# Fitting a minibinder to a helical patch on methylglyoxal synthase

This site on bacterial methylglyoxal synthase posed a problem of mixed chemistry: exposed leucines lay among lysines and aspartates, so a binder had to cover nonpolar surface while accommodating the charges around it. All structures and outcomes here came from computed predictions, not measurements.

Target sequence: MIALIAHDKKKLDLALFVQKHADFFRLVPCVATYSTGQILRDKVGIQVEQVAHGPDGGDLIIGGRIAMGQVQAVIFFRDPLTAQPHEPDVSALLRVCDVHNIPLATNLGTAEAIVDWMKEQLGQE

Starting binder, 77 residues: GLLEELRRAKTDEEKRDFFNELTLTAEDPELSDAAFDTYALYRYRIVGNPAFYEGSEEEREELIAKGEKKVKELLGQ

Backbone model:
Amino acid sequence: MIALIAHDKKKLDLALFVQKHADFFRLVPCVATYSTGQILRDKVGIQVEQVAHGPDGGDLIIGGRIAMGQVQAVIFFRDPLTAQPHEPDVSALLRVCDVHNIPLATNLGTAEAIVDWMKEQLGQE
Amino acid sequence: GLLEELRRAKTDEEKRDFFNELTLTAEDPELSDAAFDTYALYRYRIVGNPAFYEGSEEEREELIAKGEKKVKELLGQ
Repeated sequence: MIALIAHDKKKLDLALFVQKHADFFRLVPCVATYSTGQILRDKVGIQVEQVAHGPDGGDLIIGGRIAMGQVQAVIFFRDPLTAQPHEPDVSALLRVCDVHNIPLATNLGTAEAIVDWMKEQLGQE
Repeated sequence: GLLEELRRAKTDEEKRDFFNELTLTAEDPELSDAAFDTYALYRYRIVGNPAFYEGSEEEREELIAKGEKKVKELLGQ
């Protein structure tokens, strides 16, 4: 399962990235925070499990999935220039990725590397 | 209105931000989709990341012009 998260100003950048790799994202179970998942359904047309909005604890729900071993990678496009009201929840998500050694992309370049790596793993199976 | 806001957006970044907001706020799916496509072209030009450049600069300029024309038509001019 791949977790897909973006702050408001980054949601369309995430959608463009997922659209570029739509064939891959259709093969892998995806989970997203509510608004992010809605945009991915609407603009890209992939299946995605939507949890709560980020400010409503969606990041914590995804963090719980990571802790349970359900998540193999996280793509989280952050807005580094705007303070977030739920910054502690964001920090907790980042910490859980570190604790569980989960690949985390916070920008497009890292996200490309993760997807390329995962595509190669699928091709070897 | 929105047409005047678009006419006032001069830089690629201002255009990107206009189409970003329009994509997210438009209630008409056709307008939202046109705005999304146009946003992508400006975003792609701004970032300058080779992984997202496809086609020639001339082709991108033509697509941008088409995208803006489509959005302007849907906004009522």

The binder met the site with helix 2, helix 3 and the loop that followed. Each mutant was made from the current lead, initially the starting design, and compared with it.

## 1. R43N

Binder R43, on helix 3, lay against target D13 and formed a salt bridge with it. The asparagine mutant ranked about level with the current lead and was not kept. N43 hydrogen-bonded to D13, while binder N49 reached target L108 and binder F52 reached target L16. These contacts may have offset the lost charge pair.

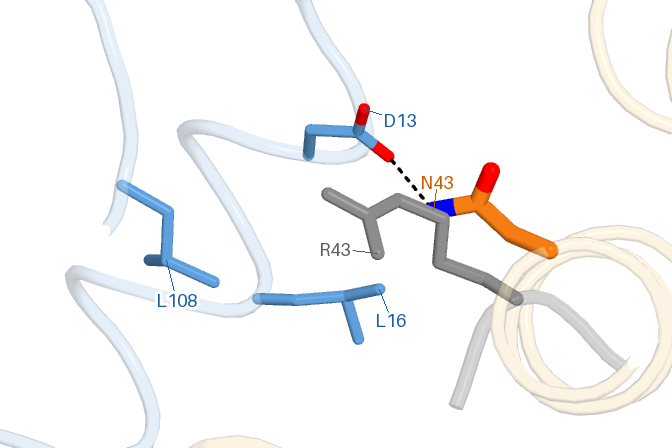
R43N near target D13, L16 and L108, with the old side chain gray, the new one orange and target residues blue. Each close-up shows one of several predicted models, with close polar atoms joined by dashes; some don't hold up in repeat predictions, and the text doesn't count them.

## 2. D33W

Binder D33, on helix 3, formed a salt bridge with target K43. With tryptophan there, the design scored below the current lead. No reliable pose emerged, but a bulky indole probably suited this charged spot poorly.

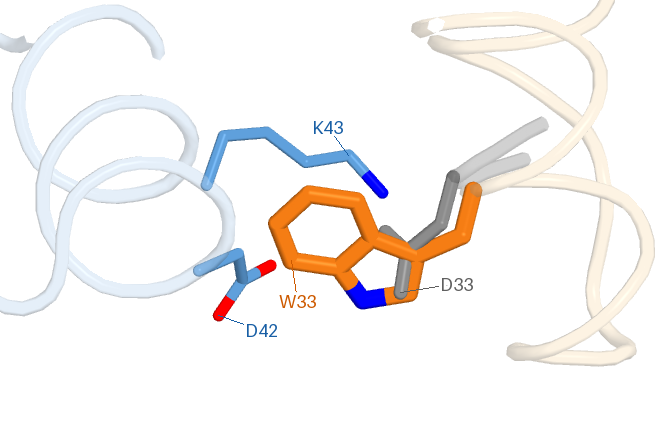
D33W beside target D42 and K43.

## 3. Y39L and F52M

Binder Y39, on helix 3, covered target L12 and L16 and hydrogen-bonded to D13, while F52 in the binder's loop rested on target K20 and L108. The double mutant ranked lower, and its placement was uncertain. Losing aromatic surface or the tyrosine hydroxyl could have been responsible, but neither replacement was tested alone.

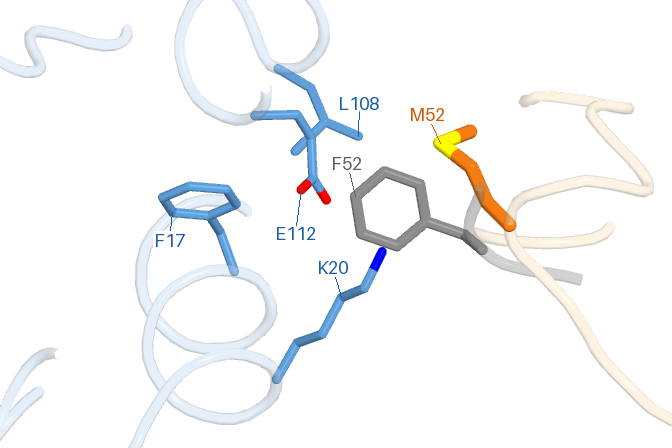
F52M laid onto the earlier design's pose, with target F17, K20, L108 and E112.

## 4. F36R and A40Y

On binder helix 3, F36 sat among target L12, A15, L16 and K43, and A40 touched target L16. This mutant scored far below the current lead and could not be placed with confidence. Arginine may have brought charge into a nonpolar patch, tyrosine may have crowded L16, or both.

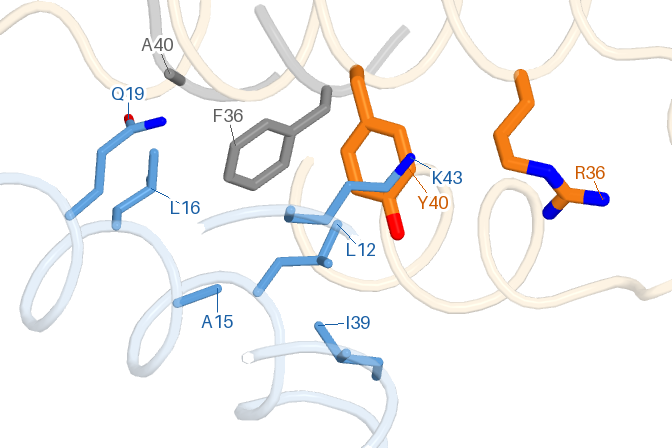
F36R and A40Y overlaid on the earlier pose, near target L12, A15, L16 and K43.

## 5. D33Q

Glutamine replaced binder D33, the salt-bridge partner of target K43. The ranking hardly moved, and aspartate stayed. Q33 only grazed target D42 and K43, which suggested that the bridge was dispensable and that tryptophan had suffered from its bulk or hydrophobicity.

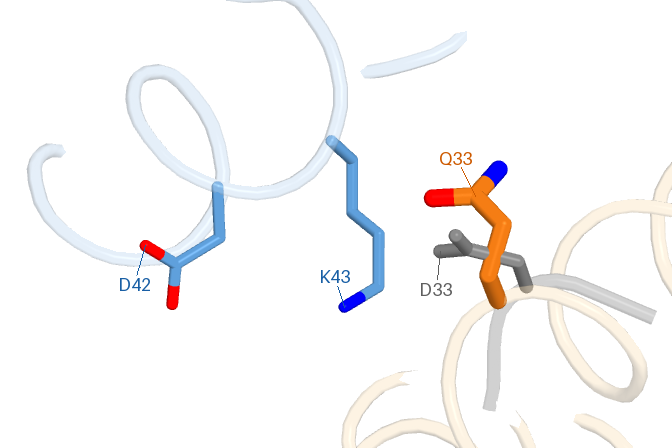
D33Q next to target D42 and K43.

## 6. S32E

Binder S32, on helix 3, hydrogen-bonded to target K43. The glutamate mutant ranked lower and gave no dependable pose. Although its charge complemented lysine, glutamate may have been too long for the space that serine occupied.

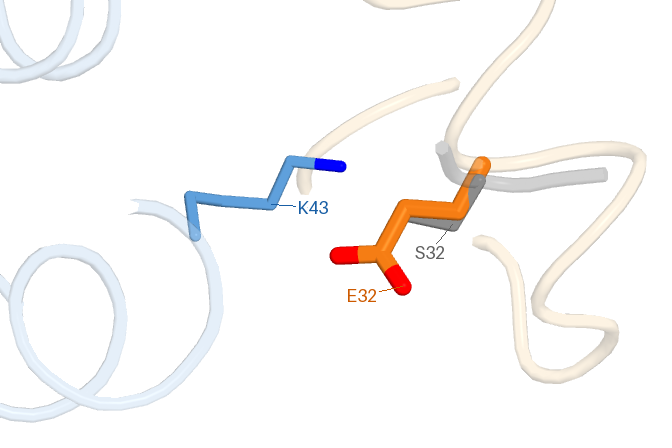
S32E with target K43.

## 7. A51V

Binder A51, in the loop, made a backbone hydrogen bond to target K20. The valine mutant scored above the current lead and took its place.

V51 nestled against target L16, F17 and L108. Binder F52 gained contact with target D13 and L16, while binder R43 stopped packing against D13. The branched side chain probably buried nonpolar surface that alanine's methyl group could not reach.

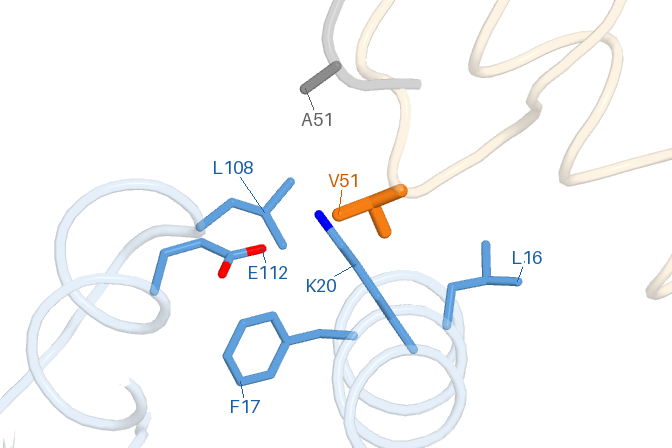
A51V with target L16, F17, K20 and L108, the old binder laid onto the new pose.

## 8. D37E

Binder D37, on helix 3, had no persistent contact with the target. Glutamate left the ranking essentially unchanged and was not adopted. E37 found no steady partner either, as might be expected of a conservative replacement outside the interface.

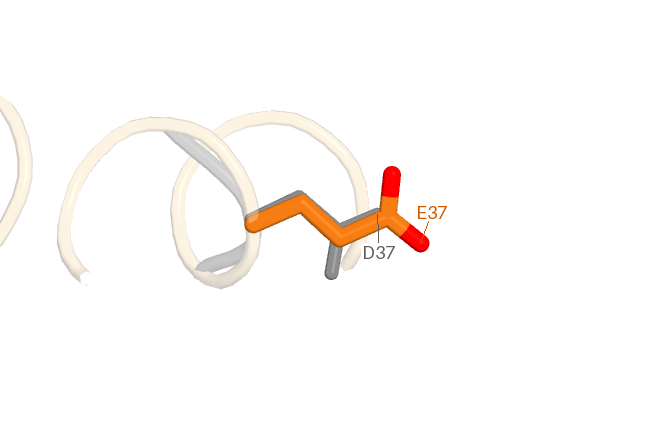
D37E, with no target residue near enough to draw.

## 9. T23D and D33Q

Binder T23, on helix 2, leaned on target L12, and binder D33 paired with target K43. Together, the replacements ranked far lower, with no trustworthy pose. Because D33Q alone had been neutral in the starting design, suspicion fell on T23D. A carboxylate against leucine would give up water without gaining a polar partner.

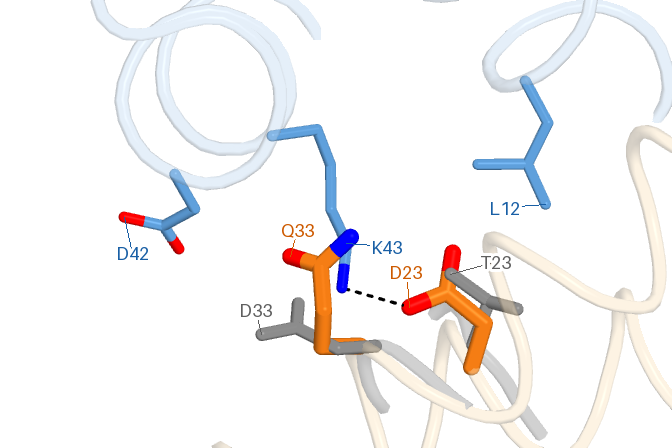
T23D and D33Q with target L12, D42 and K43.

## 10. F36Y and A40P

Binder F36 contacted target L12, A15, L16 and K43, and binder A40, a helical turn away, met L16. The mutant scored far above the current lead, and both replacements were carried forward alongside V51.

Y36 kept the ring's contacts and added a hydrogen bond to target Q19, while P40 stayed against L16. On helix 2, binder N20 hydrogen-bonded to the backbone of target D8, and binder L24 also reached D8. Proline usually strains a helix, but here it may have adjusted how the binder sat. This mutant alone could not separate that effect from the new hydroxyl's.

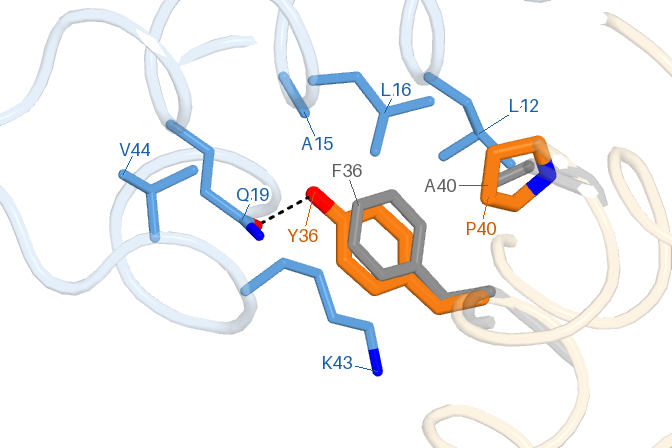
F36Y and A40P among target L12, A15, L16, Q19 and K43.

## 11. F19P

Binder F19, on helix 2, only brushed target L12. Proline sent the design far lower in the ranking and left its pose unresolved. So faint a contact hardly explained the drop. More likely, losing the ring or the backbone amide hydrogen disturbed the binder's own fold.

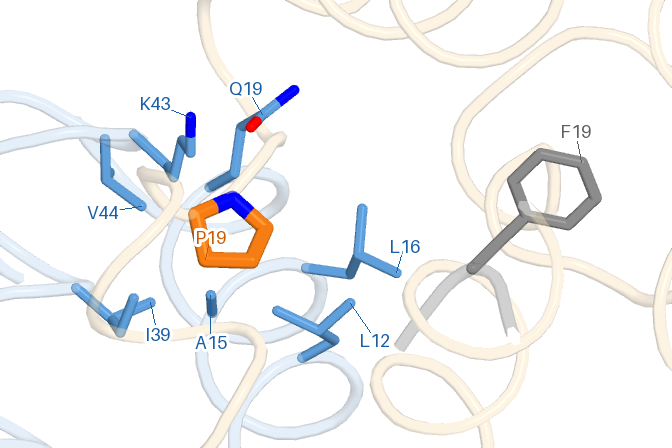
F19P superimposed on the earlier pose, with target residues including L12, A15, L16 and I39.

## 12. T38F and E61R

Neither binder T38, on helix 3, nor E61, on helix 4, touched the target consistently. The mutant ranked far below the current lead. The new side chains also stayed off the target, but binder V51 lost its contact with target L16. An indirect shift of the loop was plausible, though the contacts did not show which replacement mattered or why the loss was so large.

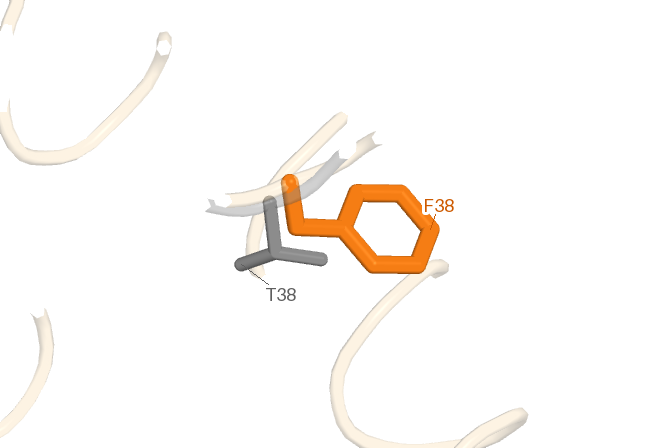
T38F, with no target residue within drawing range.

## 13. F52K

In the current lead, binder F52 lay across target D13, L16 and L108. The lysine mutant scored far lower. K52 made no lasting contact, binder V51 came away from L16, and binder R43 no longer sat near target K10. Relief from that like-charge pairing apparently could not make up for the loop's lost hydrophobic packing.

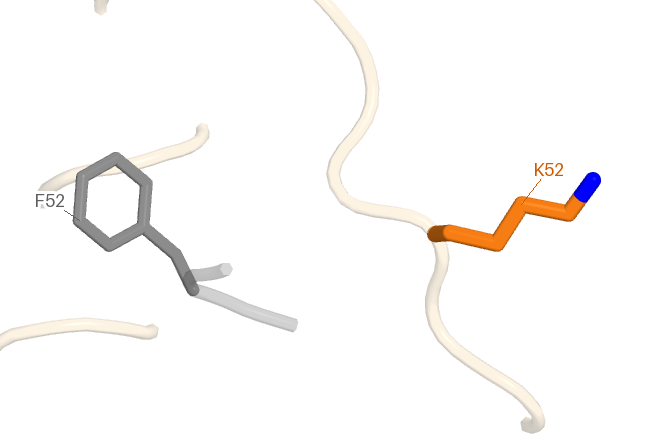
F52K, with the old binder laid onto the new pose and no target residue close enough to show.

## 14. R43Q

Binder R43 now packed against target D13 and formed a salt bridge with it, while lying near the positive charge of target K10. The glutamine mutant ranked higher and became the current lead.

Q43 hydrogen-bonded to D13, so it probably kept a useful polar contact while avoiding repulsion from K10. Asparagine had also bonded to D13, without any gain. Its shorter reach, or the different design in which it was tested, might have accounted for that.

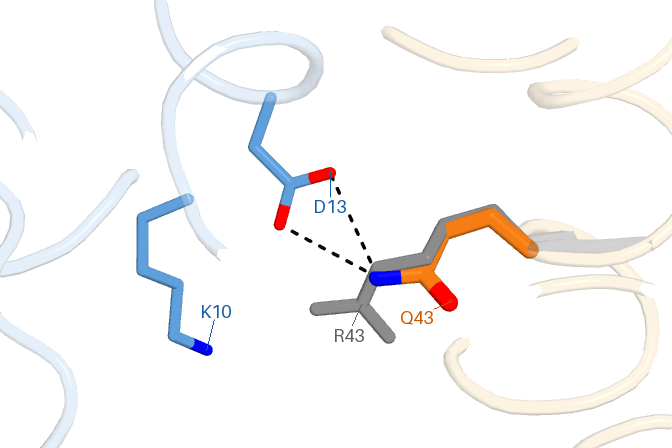
R43Q with target K10 and D13.

## 15. Y36F

This replacement removed the hydroxyl that linked binder Y36 to target Q19. The mutant scored on a par with the current lead, which retained tyrosine. F36 still contacted target L12, A15, L16 and K43, so the ring seemed to matter more than the hydrogen bond. By inference, A40P had supplied much of the gain in mutant 10.

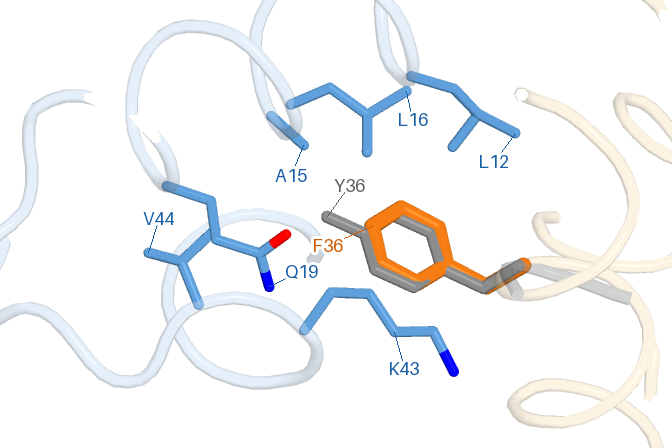
Y36F among target L12, A15, L16, Q19 and K43.

## 16. Y36I and Y39R

Binder Y36 and Y39 both covered target L12 and L16, and they hydrogen-bonded to target Q19 and D13, respectively. Replacing them with isoleucine and arginine put the design far below the current lead. No convincing pose was found. The leucines had probably lost their aromatic cover, although each replacement's share remained unknown.

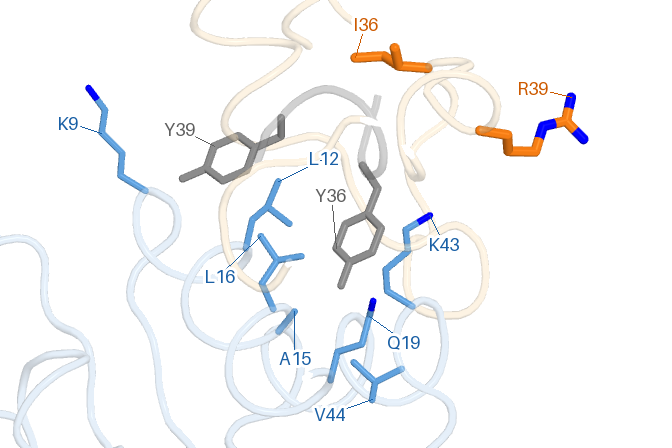
Y36I and Y39R placed on the earlier pose, near target L12, D13, L16 and Q19.

## 17. F19L and Y39D

Binder F19 made glancing contact with target L12, while binder Y39 spanned L12 and L16 and bonded to target D13. This pair ranked far lower and yielded no well-defined complex. Aspartate may have uncovered the leucines and repelled D13, but leucine at binder position 19 could also have loosened the fold.

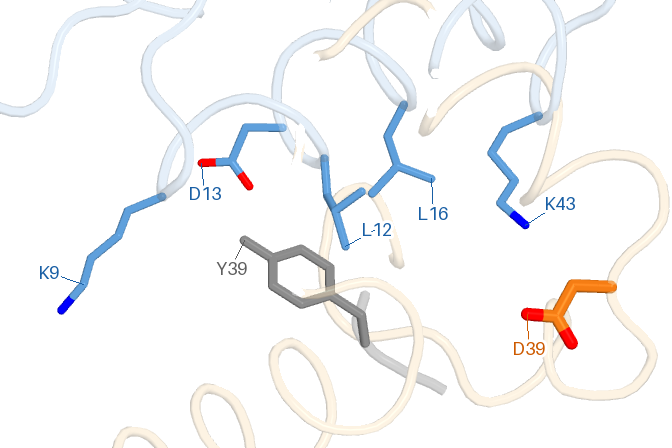
Y39D laid onto the earlier pose, with target K9, L12, D13, L16 and K43.

## The final design

The best design was mutant 14, which carried F36Y, A40P, R43Q and A51V. It ranked far higher than the starting binder, and its interface was predicted with confidence.

Final sequence: GLLEELRRAKTDEEKRDFFNELTLTAEDPELSDAAYDTYPLYQYRIVGNPVFYEGSEEEREELIAKGEKKVKELLGQ

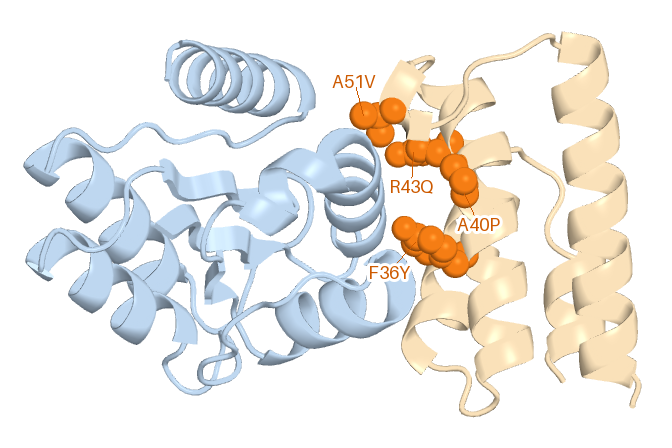
The whole final complex, with the target pale blue, the binder pale orange and side chains that differ from the start as orange spheres.

## What the target wanted from a binder

The predictions favored broad nonpolar cover over target L12, L16 and L108. On binder helix 3, that meant phenylalanine or tyrosine at 36, tyrosine at 39 and proline at 40, although the evidence for 39 and 40 came from paired replacements. Binder V51 and F52 extended the cover toward target F17 and L108, while N20 and T23 on binder helix 2 flanked target L12.

At the charged rim, the predictions favored modest polar side chains: glutamine at binder position 43 facing target D13, and serine at 32 with aspartate or glutamine at 33 facing target K43. Neither starting salt bridge appeared essential.

Designs ranked lower when they put charge at binder positions 23, 36, 39 or 52, tryptophan at 33, glutamate at 32 or proline at 19. The predictions also disfavored T38F with E61R, so positions off the interface could not be assumed free to change.